# Mutating a nanobody against the sulfurtransferase subunit TusB

The target was sulfurtransferase complex subunit TusB from a Poribacteria bacterium.

Target sequence: MKVLHIVRRPDDAYAMEMIAAQDSSHDLRVAFIQDGVFRPTAPTATRYVVEEDCVARGVEAAAESVTHEQLVDLIFDSDRVISW

Starting nanobody (numbered sequentially, not by an antibody scheme): QVQLQESGGGLVQAGGSLRLSCAASGSTIGDYLTGWYRQAPGKEREQVAGILPSGRTYYADSVKGRFTISRDNDTVYLQMNSLKPEDTAVYYCAAINLDFDREGTYDKYWGQGTQVTVSS

Computed backbone of the complex, before any changes:
């Protein structure tokens, strides 16, 4: 099952705890948006940062960079979408 | 429960035009992130166009300048001009009530698809 987590805050410990508790047999993905791009770290998940949010904040992407268009595609490609 | 129903597909000659419609029932989709996808036989489903709640639109490179997405309160449209045989596919409407500032789990909605066939 493809599960997309959307994380908008840096150091969101609750989101990271819930992501870490998920079954590792799932295809886990995390897209960091807004201020989440400052600290795009997550356990055992494929990580993405939104390019537009990185540019707006003057931050070099520390994970695979996606545009809003590509983020929308990730959303519709996923079986479940959870926002934090 | 939102249900999506596509219409407007059919057979058209290369260079022709079609207008697809996606009617929503059960709720309005004016605030939804909505879009069109297509799948040709033996290929993966691919993004064609989308429209954000803000009204901002985006398009796949292969359709830019030829296709236009638009919407009203309960219907999303795809105007397809200058059609090519490569545009032959089943076209699907998709929607999600995603608010990036709101915590939660979000359900996606897909239509059943409408066939577009472009003959040379």
């Amino acid at each position: 099952m493809k599960v997309l987590h959307i994380v908008r805050r840096p150091d969101d410990a609750y989101a990271m705890e819930m992501i870490a508790a998920q079954d590792s047999s799932h295809d886990l993905r995390v897209a960091f948006i807004q201020d989440g791009v400052f600290r795009p770290t997550a356990p055992t998940a494929t990580r993405y940062v939104v390019e537009e949010d990185c540019v707006a904040r003057g931050v070099e992407a520390a994970a695979e960079s996606v545009t809003h268009e590509q983020l929308v595609d990730l959303i519709f490609d996923s079986d479940r979408v959870i926002s934090w | 429960q939102v249900q999506l129903q596509e219409s407007g597909g059919g057979l058209v000659q290369a260079g022709g035009s079609l207008r697809l419609s996606c009617a929503a029932s059960g709720s309005t989709i004016g605030d939804y992130l909505t879009g069109w996808y297509r799948q040709a036989p033996g290929k993966e489903r691919e993004q064609v166009a989308g429209i954000l709640p803000s009204g901002r639109t985006y398009y796949a490179d292969s359709v830019k300048g030829r296709f236009t997405i638009s919407r009203d309160n309960d219907t999303v449209y795809l105007q397809m001009n200058s059609l090519k045989p490569e545009d032959t596919a089943v076209y699907y409407c998709a929607a999600i009530n995603l608010d990036f500032d709101r915590e939660g789990t979000y359900d996606k909605y897909w239509g059943q698809g409408t066939q577009v066939t472009v003959s040379s």

All structures and outcomes here were computed predictions, and none was checked at the bench.

## 1. Tyrosine 58 to valine

Binder Tyr58, in CDR2, lay against Glu69 and Val72 on a target helix. Against the starting design, mutating it to valine was predicted to give a better binder, and this candidate became the parent.

Val58 kept target Glu69 and traded Val72 for His68. Binder Leu52 now covered target Val72, and binder Arg56 packed against target His68. A compact hydrophobic side chain probably let CDR2 settle more snugly on the helix.

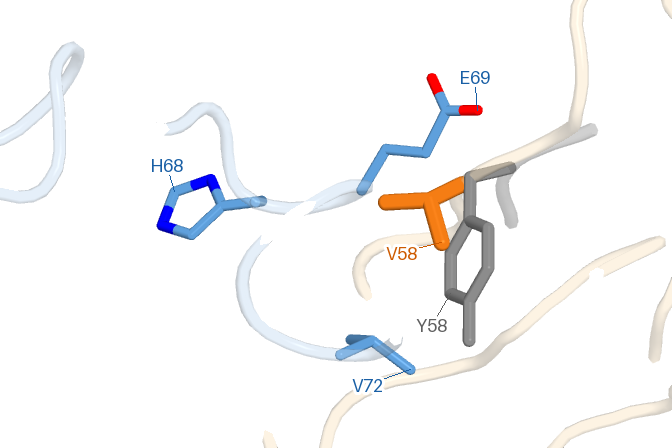
Tyrosine 58 to valine beside target His68, Glu69 and Val72, with the old side chain gray, the new one orange and target residues blue. Each close-up shows one of several predicted models, with close polar atoms joined by dashes; the discussion ignores those that don't recur across predictions.

## 2. Arginine 102 to glutamine

Arg102, in CDR3, hydrogen-bonded through its backbone to target Ser83. Of the parent and the glutamine candidate, the better predicted binder was the parent, by a wide margin.

Gln102 kept that bond, and binder Leu98 even gained contact with target Val81, so the contacts did not explain the loss. Arginine's charge or its influence on loop shape may have mattered.

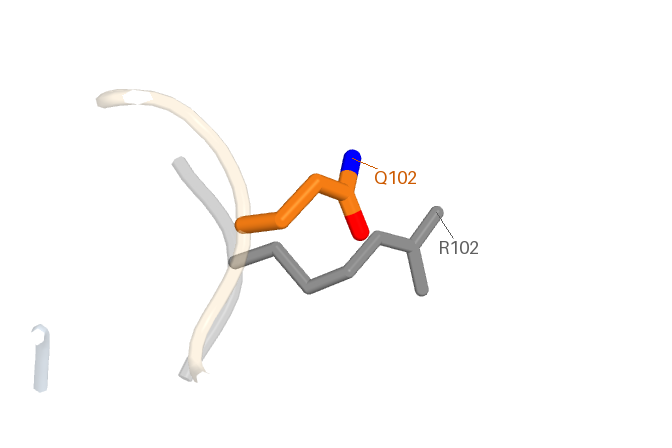
Arginine 102 to glutamine, with no target residue near enough to draw.

## 3. Phenylalanine 100 to tyrosine

Phe100, in CDR3, sat among target Ile6, Ile33, Leu71 and Ile75, with a backbone hydrogen bond to target Arg8. Predicted binding with tyrosine worsened.

Tyr100 lost target Leu71 and Ile75, and the hydrogen bonds from binder Asp101 to target Gln34 and binder Arg102 to target Ser83 disappeared. The hydrophobic pocket likely accommodated the added hydroxyl poorly, disturbing the neighboring loop.

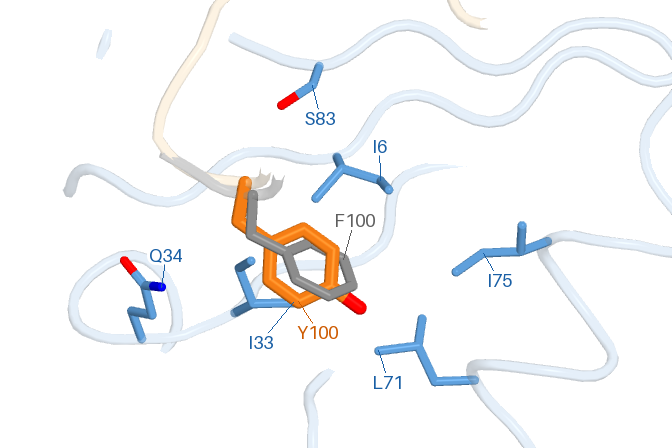
Phenylalanine 100 to tyrosine among target Ile6, Ile33, Leu71 and Ile75.

## 4. Tyrosine 106 to histidine

Tyr106, in CDR3, paired backbone to backbone with Val81 on a target strand and rested against Ser83 of that strand. As far as predicted binding went, histidine was strongly detrimental.

His106 kept the pairing, touched target Val81, Ile82 and Ser83, and hydrogen-bonded to Ser83. However, binder Asp101 lost target Gln34, and binder Thr105 lost target Ile82. The smaller, more polar ring may have gained local contacts at the expense of the loop's overall fit.

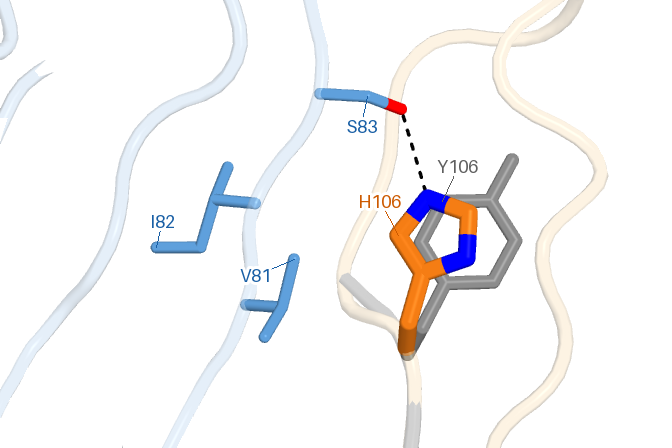
Tyrosine 106 to histidine beside target Val81, Ile82 and Ser83.

## 5. Phenylalanine 100 to aspartate

This mutation put aspartate in place of the CDR3 ring that contacted target Ile6, Ile33, Leu71 and Ile75. The modelled interface was plausibly far less stable afterward.

No reliable bound arrangement emerged, so new contacts could not be assigned. Burying a short, charged side chain among hydrophobic ones is costly, which was the likely problem.

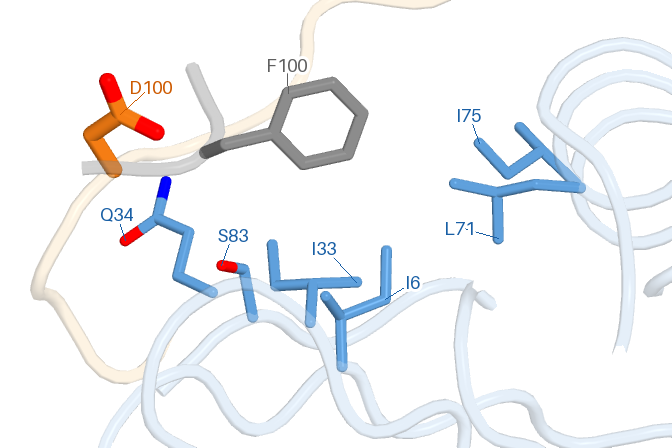
Phenylalanine 100 to aspartate, overlaid on the parent's pose, with target Ile6, Ile33, Leu71 and Ile75.

## 6. Tyrosine 106 to arginine

Binder Tyr106 lay along the target strand at Val81 and Ser83. Against the parent, arginine here was predicted to leave a much poorer binder.

The candidate could not be placed on the target with confidence. Taken with the histidine result, this suggested that the position favored a large, neutral aromatic ring over more polar or charged alternatives.

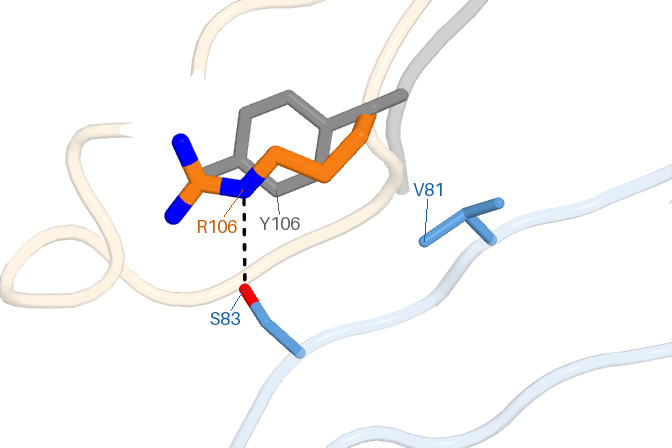
Tyrosine 106 to arginine near target Val81 and Ser83.

## 7. Aspartate 101 to tryptophan

Asp101, in CDR3, hydrogen-bonded to target Gln34 and, through its backbone, to target Arg8. Between the parent and the tryptophan candidate, the prediction favored the parent.

Trp101 made neither bond and only grazed Arg8. A salt bridge from binder Arg56 to target Glu52 also went. A bulky, uncharged ring probably suited this polar spot beside an arginine less well than a small acid did.

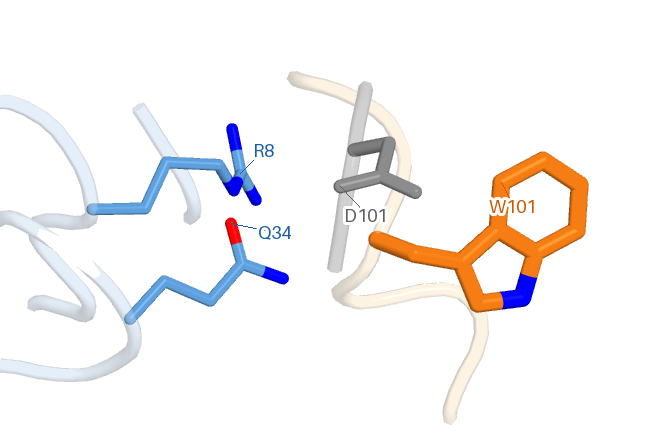
Aspartate 101 to tryptophan beside target Arg8 and Gln34.

## 8. Isoleucine 96 to alanine

Ile96, in CDR3, bridged Ile75 and Phe76 of the target helix and Val81 of the target strand. With alanine, computed binding weakened.

Ala96 reached only Phe76. Binder Leu33 picked up target Ile75, but that apparently did not make up for the hydrophobic bulk removed between helix and strand.

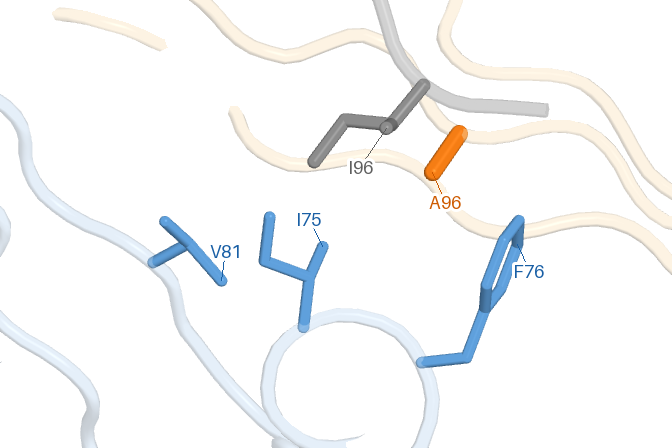
Isoleucine 96 to alanine with target Ile75, Phe76 and Val81.

## 9. Phenylalanine 100 to leucine

Binder Phe100 spanned the target pocket from Ile6 and Ile33 to Leu71 and Ile75. For binding the target, leucine was predicted to be detrimental.

Leu100 retained target Ile6, Ile33 and the backbone bond to Arg8, but missed Leu71 and Ile75. Binder Gln47 and Val58 each lost a helix contact, although binder Asp107 gained a salt bridge to target Arg80. Hydrophobicity alone seemed insufficient without phenylalanine's reach and shape.

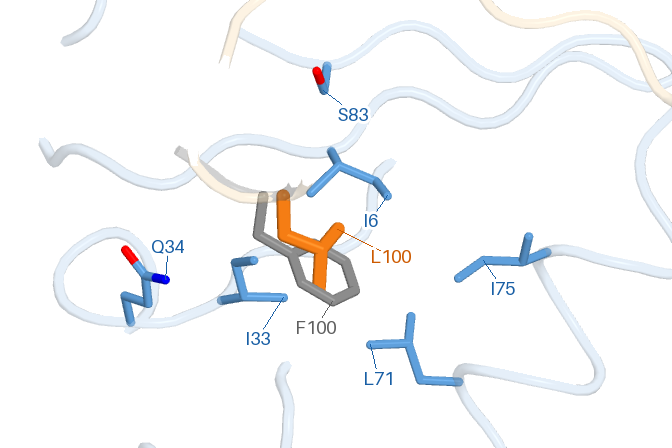
Phenylalanine 100 to leucine among target Ile6, Ile33, Leu71 and Ile75.

## 10. Tyrosine 59 to histidine

Tyr59, in CDR2, only brushed target Glu69. With histidine, the modelled interface was plausibly about as stable as before, and the parent was retained.

His59 made the same marginal contact, so this side chain probably contributed little either way.

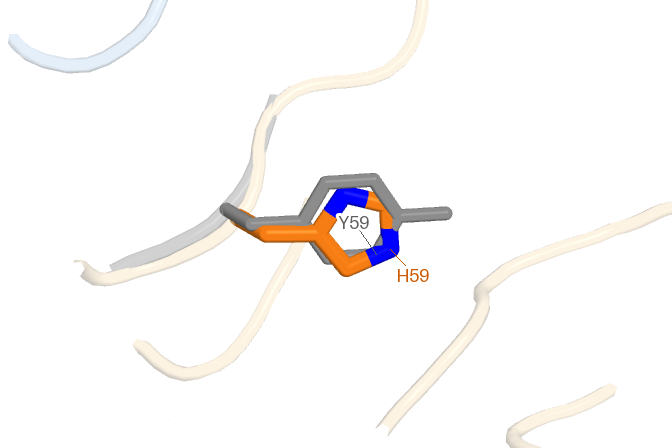
Tyrosine 59 to histidine, with no target residue close enough to show.

## 11. Leucine 33 to isoleucine

Leu33, in CDR1, rested on target Val72 and Phe76. Relative to the parent, isoleucine was predicted to make a poorer binder.

Ile33 touched both residues. Elsewhere, binder Leu98 gained target Val81, while binder Gln47 lost its hydrogen bond to the backbone of target Glu69. Branching closer to the backbone may have altered how the nanobody sat on the helix.

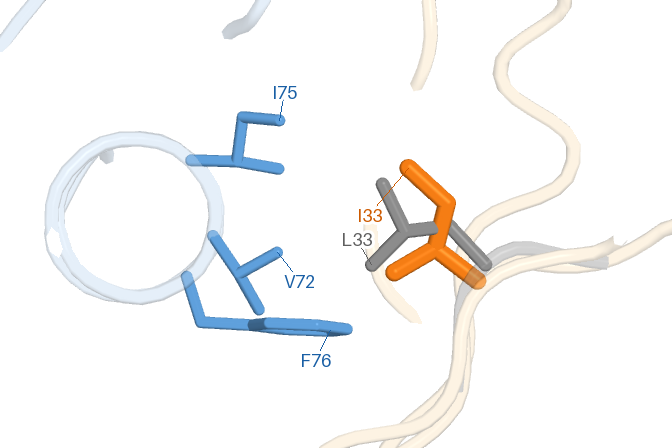
Leucine 33 to isoleucine beside target Val72, Ile75 and Phe76.

## 12. Lysine 108 to proline

Lys108, late in CDR3, lay against target Phe76 and hydrogen-bonded to the target backbone at Phe76 and Ser78. Of the parent and the proline candidate, the far better predicted binder was the candidate. It became the parent, carrying both Val58 and Pro108.

Pro108 gave up the hydrogen bonds but stayed against Phe76. Binder Leu98 gained target Val81, binder Asp107 formed a salt bridge with target Arg80, and binder Asp61 no longer sat near the like-charged target Glu69. The contacts from binder Arg56 to target Glu52 and binder Thr105 to target Ile82 were lost. Proline restricts the backbone, and it plausibly held CDR3 in a shape suited to the target strand.

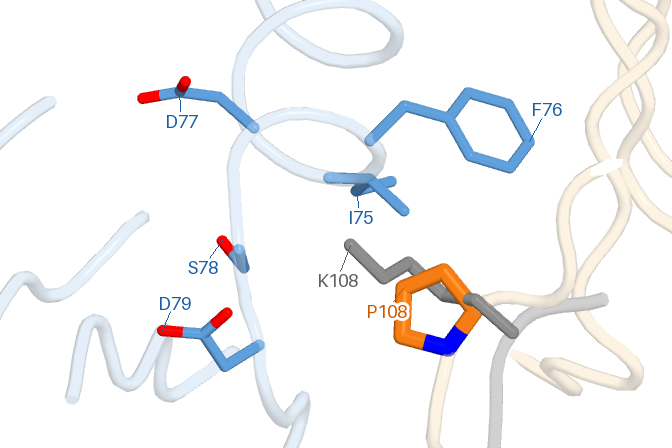
Lysine 108 to proline alongside target Ile75 through Asp79.

## 13. Arginine 102 to glycine

In the new parent, binder Arg102 still made its backbone hydrogen bond to target Ser83. Predicted binding with glycine worsened sharply.

There was no trustworthy complex to inspect. Glycine may have loosened the loop, but glutamine had also fared badly, which pointed to something specific to the arginine side chain.

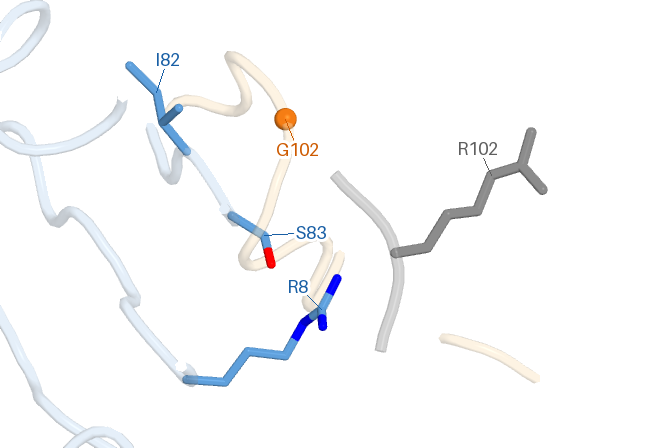
Arginine 102 to glycine, overlaid on the parent's pose, with target Arg8, Ile82 and Ser83.

## 14. Glutamate 103 to proline

Glu103, in CDR3, formed a salt bridge with target Arg9 and leaned on target Trp84. As far as predicted binding went, proline was roughly neutral, and it was not carried forward.

Pro103 kept Trp84 without the salt bridge. Binder Leu98 lost target Ile6, binder Arg102 lost target Ser83, and binder Asp61 again approached target Glu69. Either these changes mattered little or added rigidity offset them.

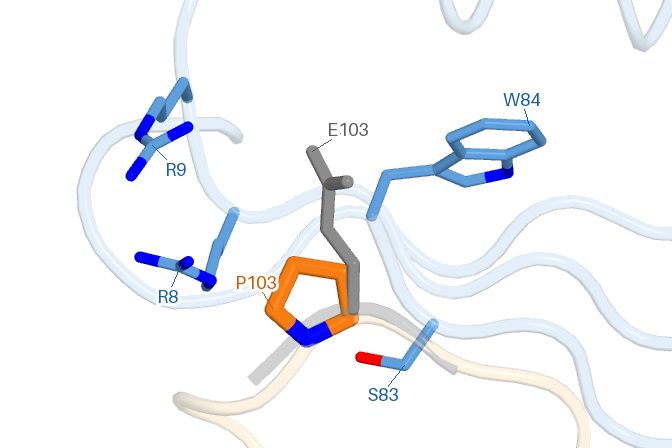
Glutamate 103 to proline with target Arg8, Arg9, Ser83 and Trp84.

## 15. Aspartate 101 to asparagine

Binder Asp101 made hydrogen bonds to Arg8 and Gln34, both in target loops. After mutation to asparagine, the modelled interface was plausibly much less stable.

Asn101 preserved both bonds, so the contacts alone gave no explanation. Like tryptophan, asparagine removed a negative charge near target Arg8, suggesting that the charge itself was valuable.

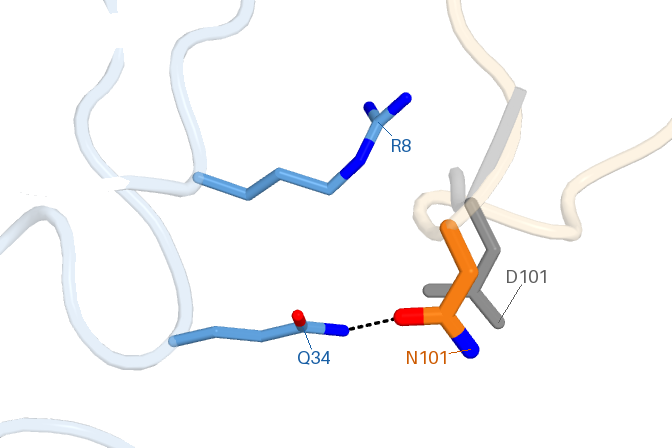
Aspartate 101 to asparagine beside target Arg8 and Gln34.

## 16. Threonine 105 to glutamate

Thr105, in CDR3, sat against target Arg80. Compared with the parent, the glutamate candidate was predicted to be a far poorer binder.

Glu105 formed a salt bridge with Arg80, which made the result hard to explain from contacts. Binder Gly104 and Tyr106 both paired with the target backbone, so threonine's preference for an extended strand may have been worth more between them than an ion pair.

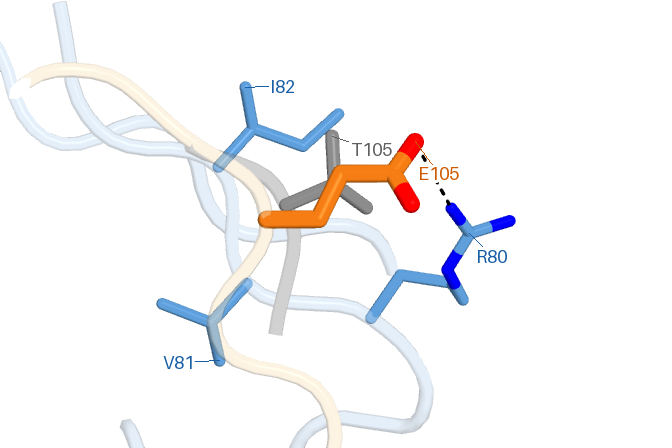
Threonine 105 to glutamate beside target Arg80, Val81 and Ile82.

## 17. Leucine 52 to phenylalanine

Leu52, in CDR2, had touched target Val72 since the first mutation. Between the parent and the phenylalanine candidate, the parent was expected to bind far better.

The candidate's position on the target was too uncertain to read contacts from. A larger, rigid ring may not have fitted the space beside the helix.

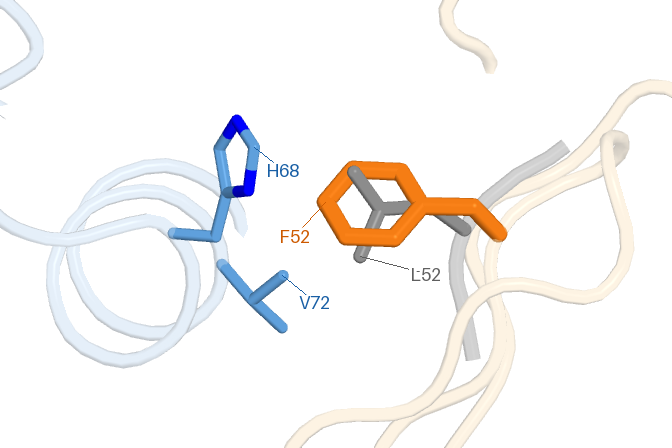
Leucine 52 to phenylalanine, overlaid on the parent's pose, with target His68 and Val72.

## 18. Leucine 52 to alanine

This mutation shortened binder Leu52, the partner of target Val72, to a methyl side chain. Computed binding with alanine fell steeply.

Again, no dependable bound structure emerged. Alanine was probably too short to reach Val72, and the two mutations together suggested a narrow size preference.

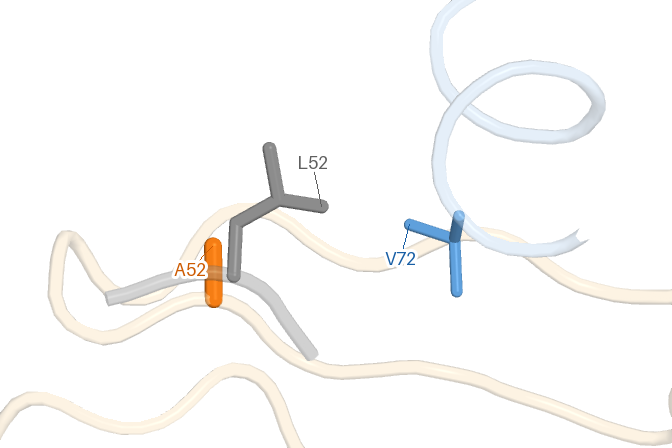
Leucine 52 to alanine, overlaid on the parent's pose, with target Val72.

## 19. Valine 58 to serine

Binder Val58 contacted His68 and Glu69 on the target helix. For binding, serine was predicted to be highly detrimental.

Ser58 touched only Glu69. Binder Gln47 lost its bond to that residue's backbone, although binder Arg56 regained its salt bridge with target Glu52. Valine's advantage therefore seemed to depend on its nonpolar surface as well as its compactness.

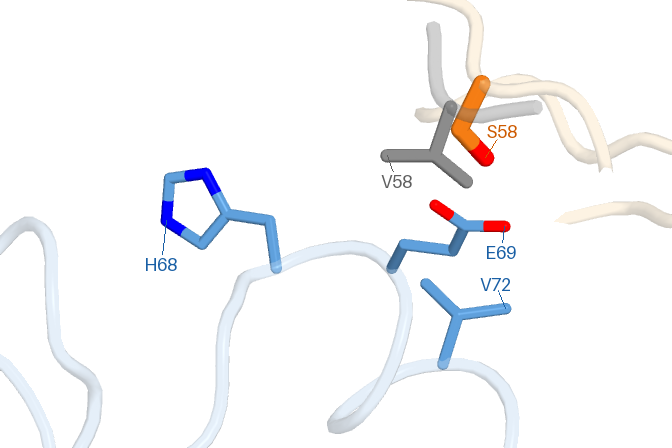
Valine 58 to serine beside target His68, Glu69 and Val72.

## The final design and what TusB wanted

The best design combined tyrosine 58 to valine with lysine 108 to proline. It was predicted to bind far better than the starting nanobody, with a confidently modelled interface.

Final sequence: QVQLQESGGGLVQAGGSLRLSCAASGSTIGDYLTGWYRQAPGKEREQVAGILPSGRTVYADSVKGRFTISRDNDTVYLQMNSLKPEDTAVYYCAAINLDFDREGTYDPYWGQGTQVTVSS

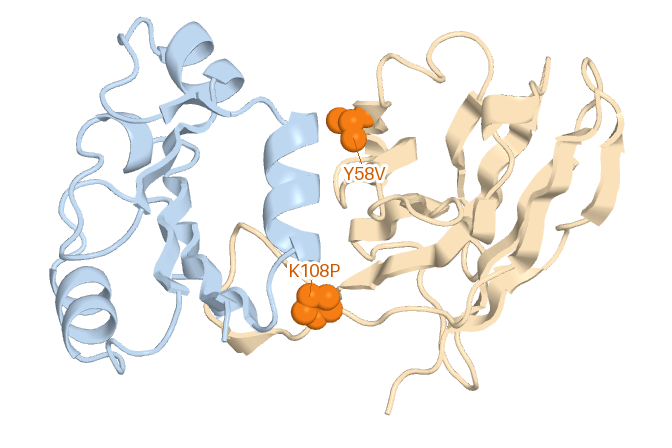
The whole final complex, with the target pale blue, the binder pale orange and the mutated side chains Val58 and Pro108 as orange spheres.

The predictions favored closely fitted hydrophobic side chains along the target helix and the adjoining pocket. On the binder, that meant phenylalanine at 100, isoleucine's bulk at 96, leucines at 33 and 52, and a compact valine at 58. Binder Leu33, Tyr37, Ala94, Ile96, Pro108 and Trp110 together surrounded target Phe76.

They also favored a CDR3 shaped to pair with the target strand, through backbone bonds from binder Gly104 and Tyr106 to target Ser83 and Val81. The preferred binder side chains here were arginine at 102, threonine at 105, tyrosine at 106 and proline at 108, with a negatively charged aspartate at 101 near target Arg8. Binder positions 59 and 103 each tolerated the one mutation tried.

The predictions argued against polar groups at binder position 100, resizing Leu52, trimming Ile96 and neutralizing Asp101. They also cautioned against judging a mutation by its polar contacts alone, since a new salt bridge at 105 accompanied a large predicted loss, while giving up hydrogen bonds at 108 accompanied a large predicted gain.